Designing an antibody Fv against Bacillota acylphosphatase

The target is an acylphosphatase from Bacillota: MIRKHIRFYGWVQGVGFRWRARHAADLVGAVGWVRNESDGSVSMEIQGTEEEIDRVILMIEQGSYVRIESMDVRTVPTEPDEHGFRIR

The starting Fv, numbered sequentially along each chain, is: VH: QVQLVQSGAEVKKPGASVKVSCKAFGYLAERSRIHWVRQAPGQGLEWVGWIIMRSGKTNYAQKFQGRVTMTRDTSISTAYMELSRLRSDDTAVYYCARKKWTGDGVDIWGQGTMVTVSS VL: DIQMTQSPSSVSASVGDRVTIACRASESIRRDLNWYQQRPGKAPQLLIYAADYLQSGVPSRFSGSGSGTDFTLTINSLQPEDFATYYCQQDLGMKFTFGGGTKLEIK

A model of the two together, with the target as the first chain:
């Protein structure tokens, strides 16, 4: 079980990114949150297995208009009592 | 299986250039950063730079700025590092290594390419 | 630039010993510290990421600890295959910096 803070750059706002992130996280059982940032990027914290987190990101990019050009990833402390995945 | 395969050893004269290739197998190369790391004989690891496979954006260590160019061809899942104006202290094994978009650290390394610079 | 200092530069130990290797960053890197093993004539391999997470396939005798500026790699009950050179590496921001390495030799 690992928690990652990820900042997504590219064509990531206004393209259904956050809704896709929530749907994917719910399907794999990952928890956390996603939000748009004022600079056009998207921030996400996601907690699950490495495989679950990888799968969520693959599912987000299945969106026709989503194009992730780069990510900044860092590992952060886990939140053991967090449930579900929220859009902020 | 997931692996990175590099081009063969090269012997160069001072002042020449070398271009090393790094081909990815078993995963989508666009979903990674490729780091280049070198190791002179008997020495430690030295970071050269990275390229984002999808965008082609690069970042070079200051020591190599102006002498290194990193490129990629996503259609053949291959990254390249070219080092120009070679000198004898560029003699090293040059590794490519993958950092997954979602990952920490570099988890898959190429076998290394020995570049020898001698007159 | 962030500098990484490893100590000791070499260590002699016997099979079954416990070994500790230290790594210090010149400024806080939070938990963005990775450890690599390099056996003679081979490419490095990732052992530990994010200070204390074991990479898949790494034996549990390896462990990492630390945050901020001070980090430790511990090898419990050394095995013959553990005699190698170990590197720490900071992964904060857009640039990598490696420590100078610690060579672990059989006594």
């Amino acid at each position: 079980m690992i928690r990652k803070h990820i900042r997504f750059y590219g064509w990531v706002q206004g393209v259904g990114f956050r809704w896709r992130a929530r749907h994917a996280a719910d399907l794999v059982g990952a928890v956390g949150w996603v939000r748009n940032e004022s600079d056009g990027s998207v921030s996400m914290e996601i907690q699950g297995t490495e495989e679950e987190i990888d799968r969520v990101i693959l599912m987000i990019e299945q969106g026709s208009y989503v194009r992730i050009e780069s990510m900044d990833v860092r590992t952060v402390p886990t939140e053991p009592d967090e449930h579900g995945f929220r859009i902020r | 299986q997931v692996q990175l395969v590099q081009s063969g050893a090269e012997v160069k004269k001072p002042g020449a250039s070398v271009k090393v290739s790094c081909k990815a197998f078993g995963y989508l190369a666009e979903r990674s950063r490729i780091h280049w790391v070198r190791q002179a004989p008997g020495q430690g690891l030295e970071w050269v730079g990275w390229i984002i496979m999808r965008s082609g954006k690069t970042n070079y260590a200051q020591k190599f700025q102006g002498r290194v160019t990193m490129t990629r061809d996503t259609s053949i899942s291959t990254a390249y590092m070219e080092l120009s104006r070679l000198r004898s202290d560029d003699t090293a094994v040059y590794y490519c290594a993958r950092k997954k978009w979602t990952g920490d650290g570099v988890d898959i390394w190429g076998q290394g390419t020995m570049v020898t610079v001698s007159s | 630039d962030i500098q990484m200092t490893q100590s000791p530069s070499s260590v002699s130990a016997s099979v079954g010993d416990r070994v500790t290797i230290a790594c210090r960053a010149s400024e806080s890197i939070r938990r963005d510290l990775n450890w690599y093993q390099q056996r003679p004539g081979k490419a490095p391999q990732l052992l530990i990421y994010a200070a204390d997470y074991l990479q898949s396939g790494v034996p549990s005798r390896f462990s990492g600890s630390g945050s901020g500026t001070d980090f430790t790699l511990t090898i419990n009950s050394l095995q013959p295959e553990d005699f190698a050179t170990y590197y720490c590496q900071q992964d904060l921001g857009m640039k990598f910096t490696f420590g100078g390495g610690t060579k672990l030799e059989i006594k």

All structures and binding outcomes here are predictions from modeled complexes, not measurements.

1. In the starting design, the first template, heavy-chain Thr102 hydrogen-bonds to target Asp54, reaches Lys4 through its backbone and rests against Ile57. Light-chain Tyr53 lies on target Ile2 and Thr75. Does pairing heavy-chain T102D with light-chain Y53I affect binding? It seems to: predicted binding weakens sharply, and the template stays. The variant has no reliable pose. Aspartate may repel Asp54 and isoleucine may cover less surface than tyrosine, but their effects cannot be separated.

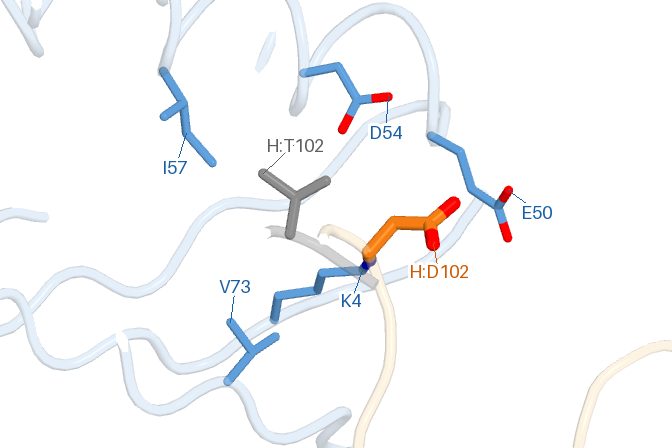
Heavy-chain T102D near target Lys4, Asp54 and Ile57, with the old side chain gray, the new one orange and target residues blue. Throughout, dashed lines are the polar contacts of just the one model drawn; the description keeps to bonds found in a majority of the models.

2. Heavy-chain Ile52 only grazes target Glu69 and Ser70. If you tried I52S, what would you anticipate? A decline in predicted binding, so isoleucine stays. The model cannot place this variant with confidence, and such faint contacts hardly explain the loss. Isoleucine may instead help support the binding loops.

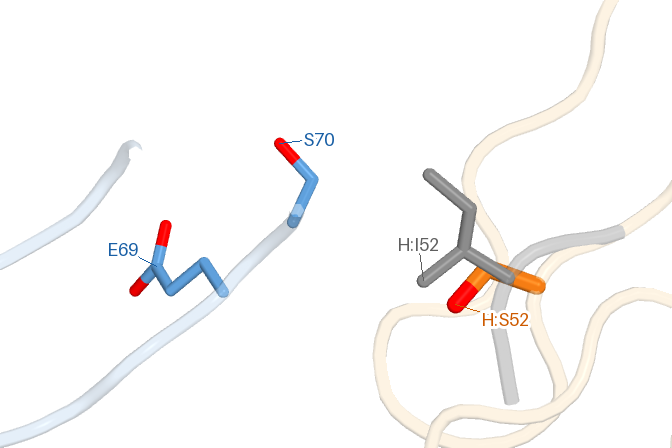
Heavy-chain I52S beside target Glu69 and Ser70.

3. Heavy-chain Trp101, in CDR-H3, packs against target Glu61, Ile68 and Met71. Does W101F improve binding? No, it makes predicted binding worse and is dropped. No dependable pose emerges, but the smaller ring probably covers this largely nonpolar patch less fully.

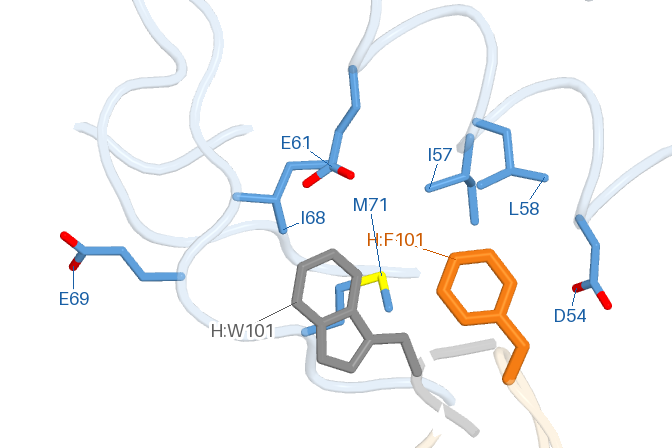
Heavy-chain W101F among target Ile57, Glu61, Ile68 and Met71.

4. Heavy-chain Arg54 forms a salt bridge with target Glu61, hydrogen-bonds to the Ile68 backbone and lies against Arg67 despite their like charges. Heavy-chain Lys100 pairs with target Asp54. Is the R54N plus K100N variant better, worse or the same as the template? Far worse, by prediction, and neither mutation is kept. Its pose is uncertain. Short, neutral asparagines cannot replace either salt bridge, a likely cause, though the share of each is unknown.

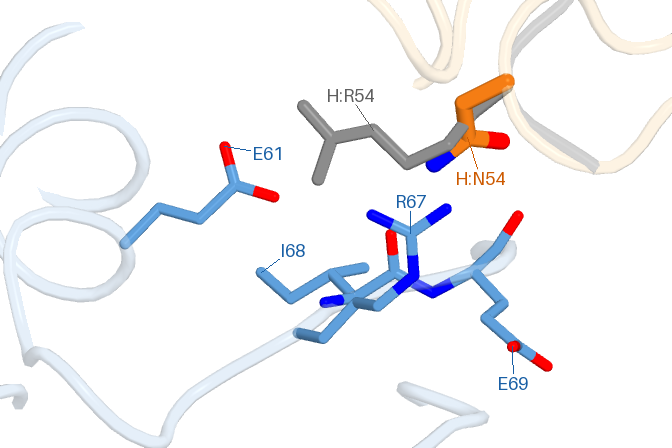
Heavy-chain R54N, laid onto the template's pose, near target Glu61, Arg67 and Ile68.

5. Heavy-chain Arg31 touches target Leu58 and forms a salt bridge with Glu61. Light-chain Tyr49, in the framework, touches target Ile2 and hydrogen-bonds to Glu50. If heavy-chain R31I and light-chain Y49R were the only differences, would binding remain the same? No, it is expected to decrease, and both are dropped. Without a trustworthy pose, the cause can only be guessed: the missing charge near Glu61, the missing ring on Ile2, or both.

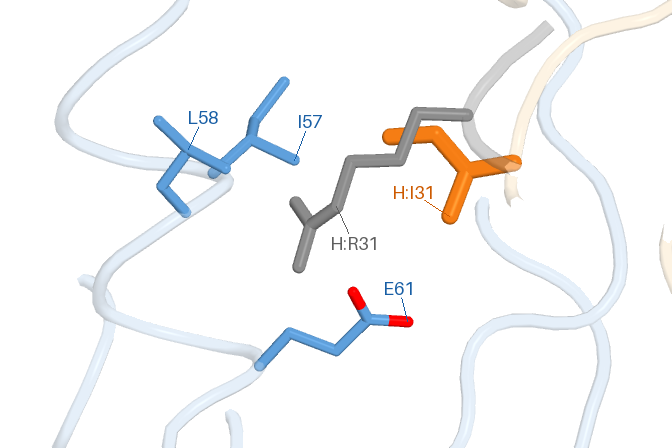
Heavy-chain R31I, laid onto the template's pose, near target Ile57, Leu58 and Glu61.

6. Heavy-chain Trp101 still sits against target Glu61, Ile68 and Met71. Were the binder to carry W101Y, how would it fare? It is predicted to fare far worse than the template, so tryptophan stays. Again the complex is poorly defined. Tyrosine, like phenylalanine, lacks the breadth of the indole ring, and its hydroxyl may be costly to bury here.

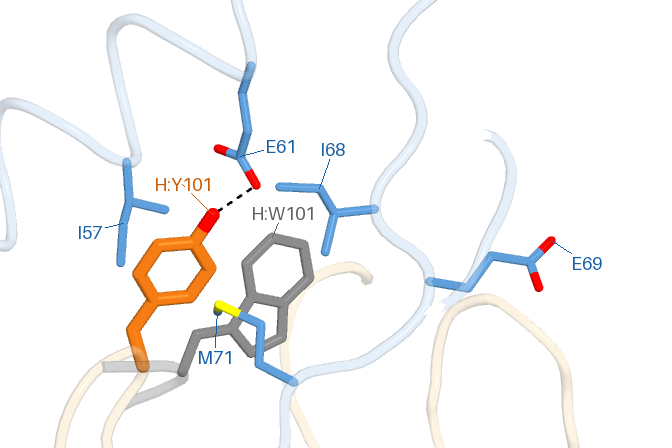
Heavy-chain W101Y among target Glu61, Ile68 and Met71.

7. Light-chain Asp91 and Leu92, in CDR-L3, make no lasting contact with the target. Do D91E and L92Y together affect binding? They seem to: predicted binding improves, and both enter the template. Neither new residue contacts the target consistently, but light-chain Asp32 now rests on target Arg74. The pair may act indirectly by adjusting neighboring loops, although the contacts do not settle this.

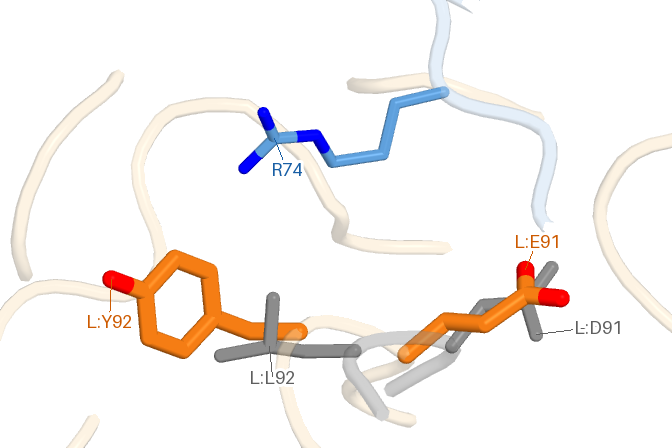
Light-chain D91E and L92Y near target Arg74.

8. Heavy-chain Asp104, in CDR-H3, hydrogen-bonds to target Thr75. What would you anticipate from D104E? An improvement in predicted binding, and the variant becomes the template. Glu104 keeps that bond, adds one to the Thr75 backbone and packs against target Arg74 and Thr75, while light-chain Asp32 loses its contact with Arg74. The extra methylene probably lets the same charge reach a better position.

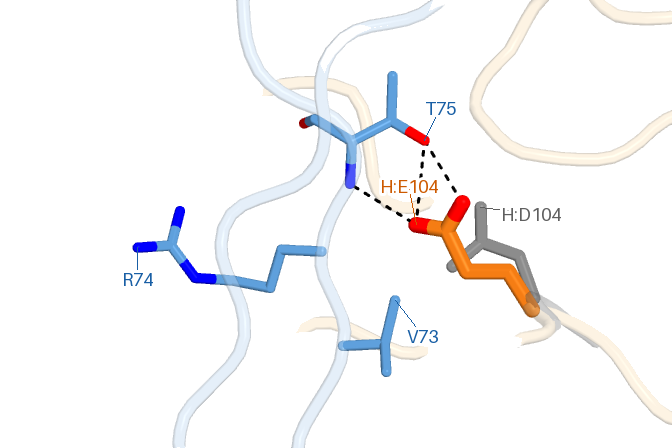
Heavy-chain D104E beside target Val73, Arg74 and Thr75.

9. Light-chain Arg30, in CDR-L1, sits near the like charge of target Arg74. Does R30N improve binding? No, it is predicted to be roughly neutral, and the template is unchanged. Asn30 only brushes Arg74. The apparent repulsion probably costs little, perhaps because flexible arginines can turn away from each other.

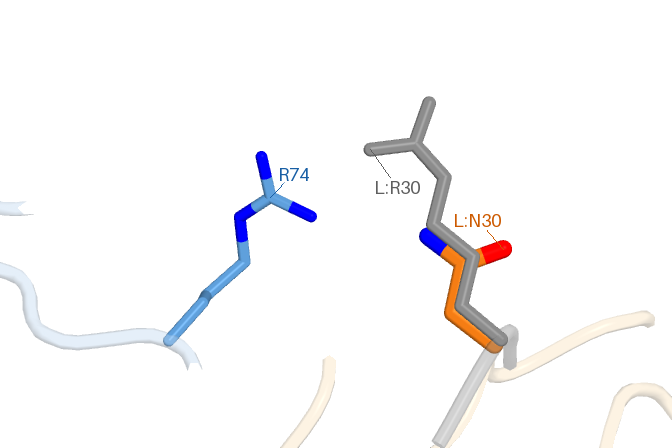
Light-chain R30N beside target Arg74.

10. Heavy-chain Arg31, in CDR-H1, holds its salt bridge with target Glu61. Is the R31S variant better, worse or the same as the template? Worse in predicted binding, so arginine stays. Ser31 touches target Ile68, but the bridge is gone. Heavy-chain Arg33 also loses its bond to the target Met71 backbone, and heavy-chain Glu104 its packing against Thr75. The long, charged side chain may help seat the wider interface.

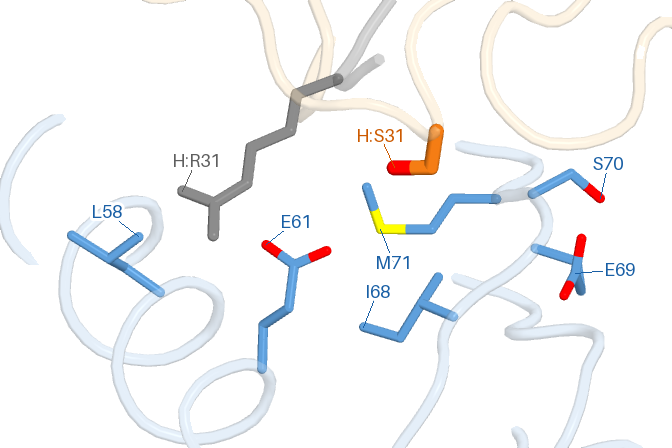
Heavy-chain R31S near target Glu61, Ile68 and Met71.

11. Heavy-chain Arg33 hydrogen-bonds to the target Met71 backbone and forms a salt bridge with Asp72, whereas light-chain Arg31 has no regular partner. If heavy-chain R33Y and light-chain R31Y were the only differences, would binding remain the same? No, it is predicted to increase, and both are carried forward. Tyr33 keeps the backbone bond without the bridge, and Tyr31 lies on target Pro77. Target Arg74 gains a salt bridge with light-chain Asp32 and a bond to the light-chain Tyr92 backbone. Heavy-chain Ile52, Trp101 and Glu104 lose packing against target Ser70, Glu61 and Thr75, respectively. The light-chain gains plausibly outweigh these losses, but neither mutation can be credited alone.

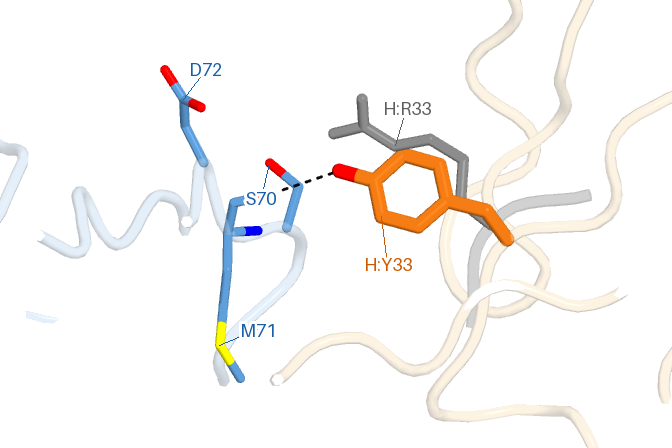
Heavy-chain R33Y beside target Ser70, Met71 and Asp72.

12. Heavy-chain Thr102 bonds to target Lys4 and Asp54 and touches Ile57, while light-chain Tyr31 covers target Pro77. Were the binder to carry heavy-chain T102S and light-chain Y31A, how would it fare? The prediction puts it on par with the template, which stays. Ser102 preserves the hydrogen bonds, but the two positions lose their packing on Ile57 and Pro77. Target Arg74 loses its links to light-chain Asp32 and Tyr92 and lies near light-chain Arg30. The contacts do not explain why this costs so little, though the hydroxyl at position 102 may matter more than the methyl.

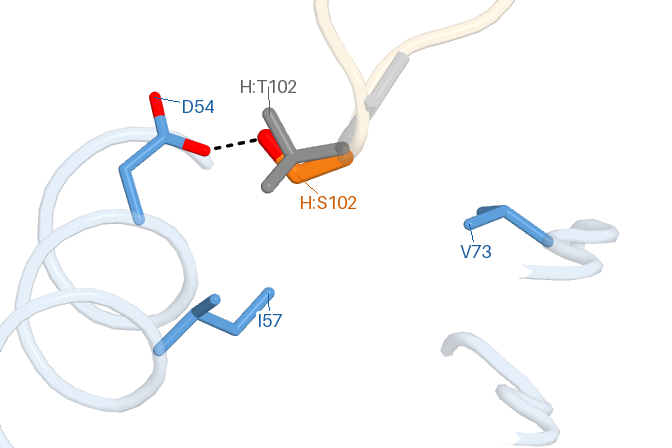
Heavy-chain T102S near target Asp54, Ile57 and Val73.

13. Light-chain Asp32 forms a salt bridge with target Arg74, and light-chain Tyr49 touches and hydrogen-bonds to target Glu50. Do D32Q and Y49N together affect binding? They seem to: predicted binding weakens, and both are discarded. Gln32 merely leans on Arg74, Asn49 has no stable contact, and light-chain Tyr53 now touches Glu50. Either mutation could be responsible, although the previous variant's tolerance of losing that bridge casts some suspicion on Y49N.

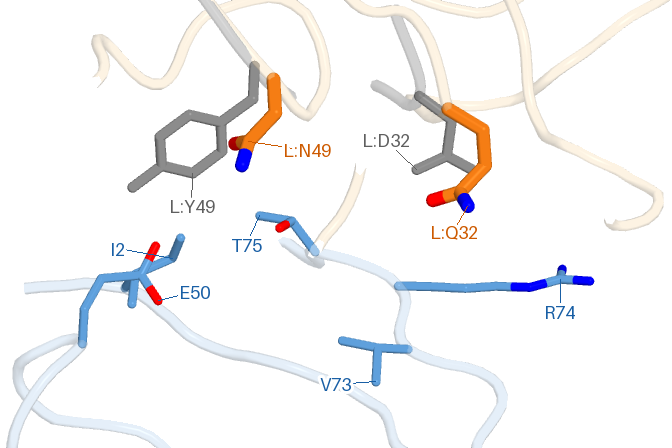
Light-chain D32Q and Y49N with target Ile2, Glu50 and Arg74.

14. Heavy-chain Arg31 pairs with target Glu61, and heavy-chain Glu104 touches target Arg74 and bonds to the Thr75 side chain and backbone. What would you anticipate from R31S with E104D? A large predicted decline, so the template holds. Ser31 finds no lasting partner, Asp104 keeps only the bond to the Thr75 side chain, and heavy-chain Arg54 stops packing against target Arg67. Serine and aspartate were each the poorer choice when compared singly, so their costs probably combine.

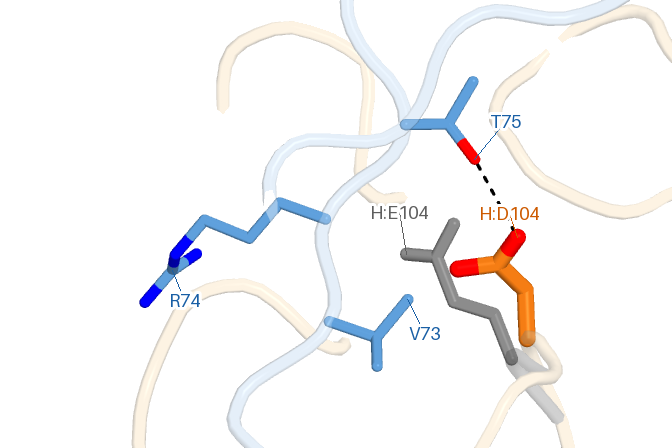
Heavy-chain E104D beside target Val73, Arg74 and Thr75.

15. Heavy-chain Gly103, in CDR-H3, makes only glancing contact with target Lys4 and Val73. Does G103R improve binding? Yes, according to the prediction, and the mutation is kept. Arg103 lies along target Glu50 and forms salt bridges with Glu50 and Asp54. Reaching these acidic helix residues apparently outweighs the like charge of nearby Lys4.

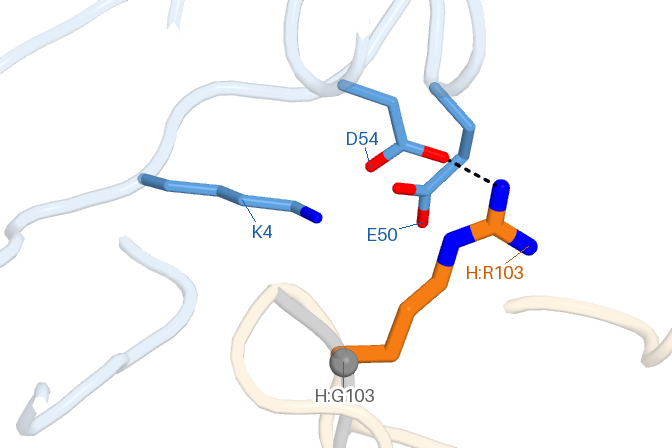
Heavy-chain G103R among target Lys4, Glu50 and Asp54.

The best design overall carries heavy-chain R33Y, G103R and D104E with light-chain R31Y, D91E and L92Y. It is predicted to bind far better than the start, with moderate confidence in its modeled interface.

Its sequence is: VH: QVQLVQSGAEVKKPGASVKVSCKAFGYLAERSYIHWVRQAPGQGLEWVGWIIMRSGKTNYAQKFQGRVTMTRDTSISTAYMELSRLRSDDTAVYYCARKKWTREGVDIWGQGTMVTVSS VL: DIQMTQSPSSVSASVGDRVTIACRASESIRYDLNWYQQRPGKAPQLLIYAADYLQSGVPSRFSGSGSGTDFTLTINSLQPEDFATYYCQQEYGMKFTFGGGTKLEIK

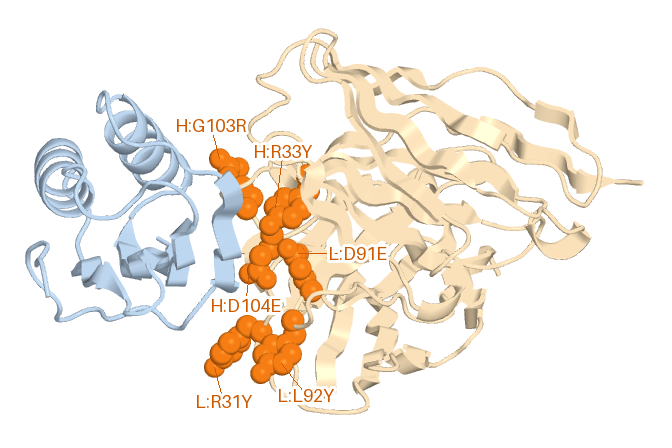
The whole final complex, with the target pale blue, the binder pale orange and side chains that differ from the start as orange spheres.

Against this target, the predictions favor long, positive side chains facing the acidic helix: heavy-chain Arg31 at Glu61, and heavy-chain Arg103 at Glu50 and Asp54. Heavy-chain Arg54 and Lys100 also look worth keeping, though they were changed only together. The patch around target Ile68 and Met71 prefers tryptophan at heavy-chain 101, and target Thr75 prefers the reach of glutamate at heavy-chain 104.

Paired mutations give more tentative support to a small hydroxyl side chain at heavy-chain 102 by target Asp54, and to tyrosines at heavy-chain 33 by the target Met71 backbone and light-chain 49 by target Glu50. The same holds for light-chain Glu91 and Tyr92, whose backbones bond to target Arg74 in the best design.

The predictions disfavor smaller rings at heavy-chain 101, shortening heavy-chain Glu104, serine in place of heavy-chain Ile52, neutralizing the charges that face the helix and, probably, an acid beside target Asp54. They show no clear gain from removing the like charge of light-chain Arg30 near target Arg74.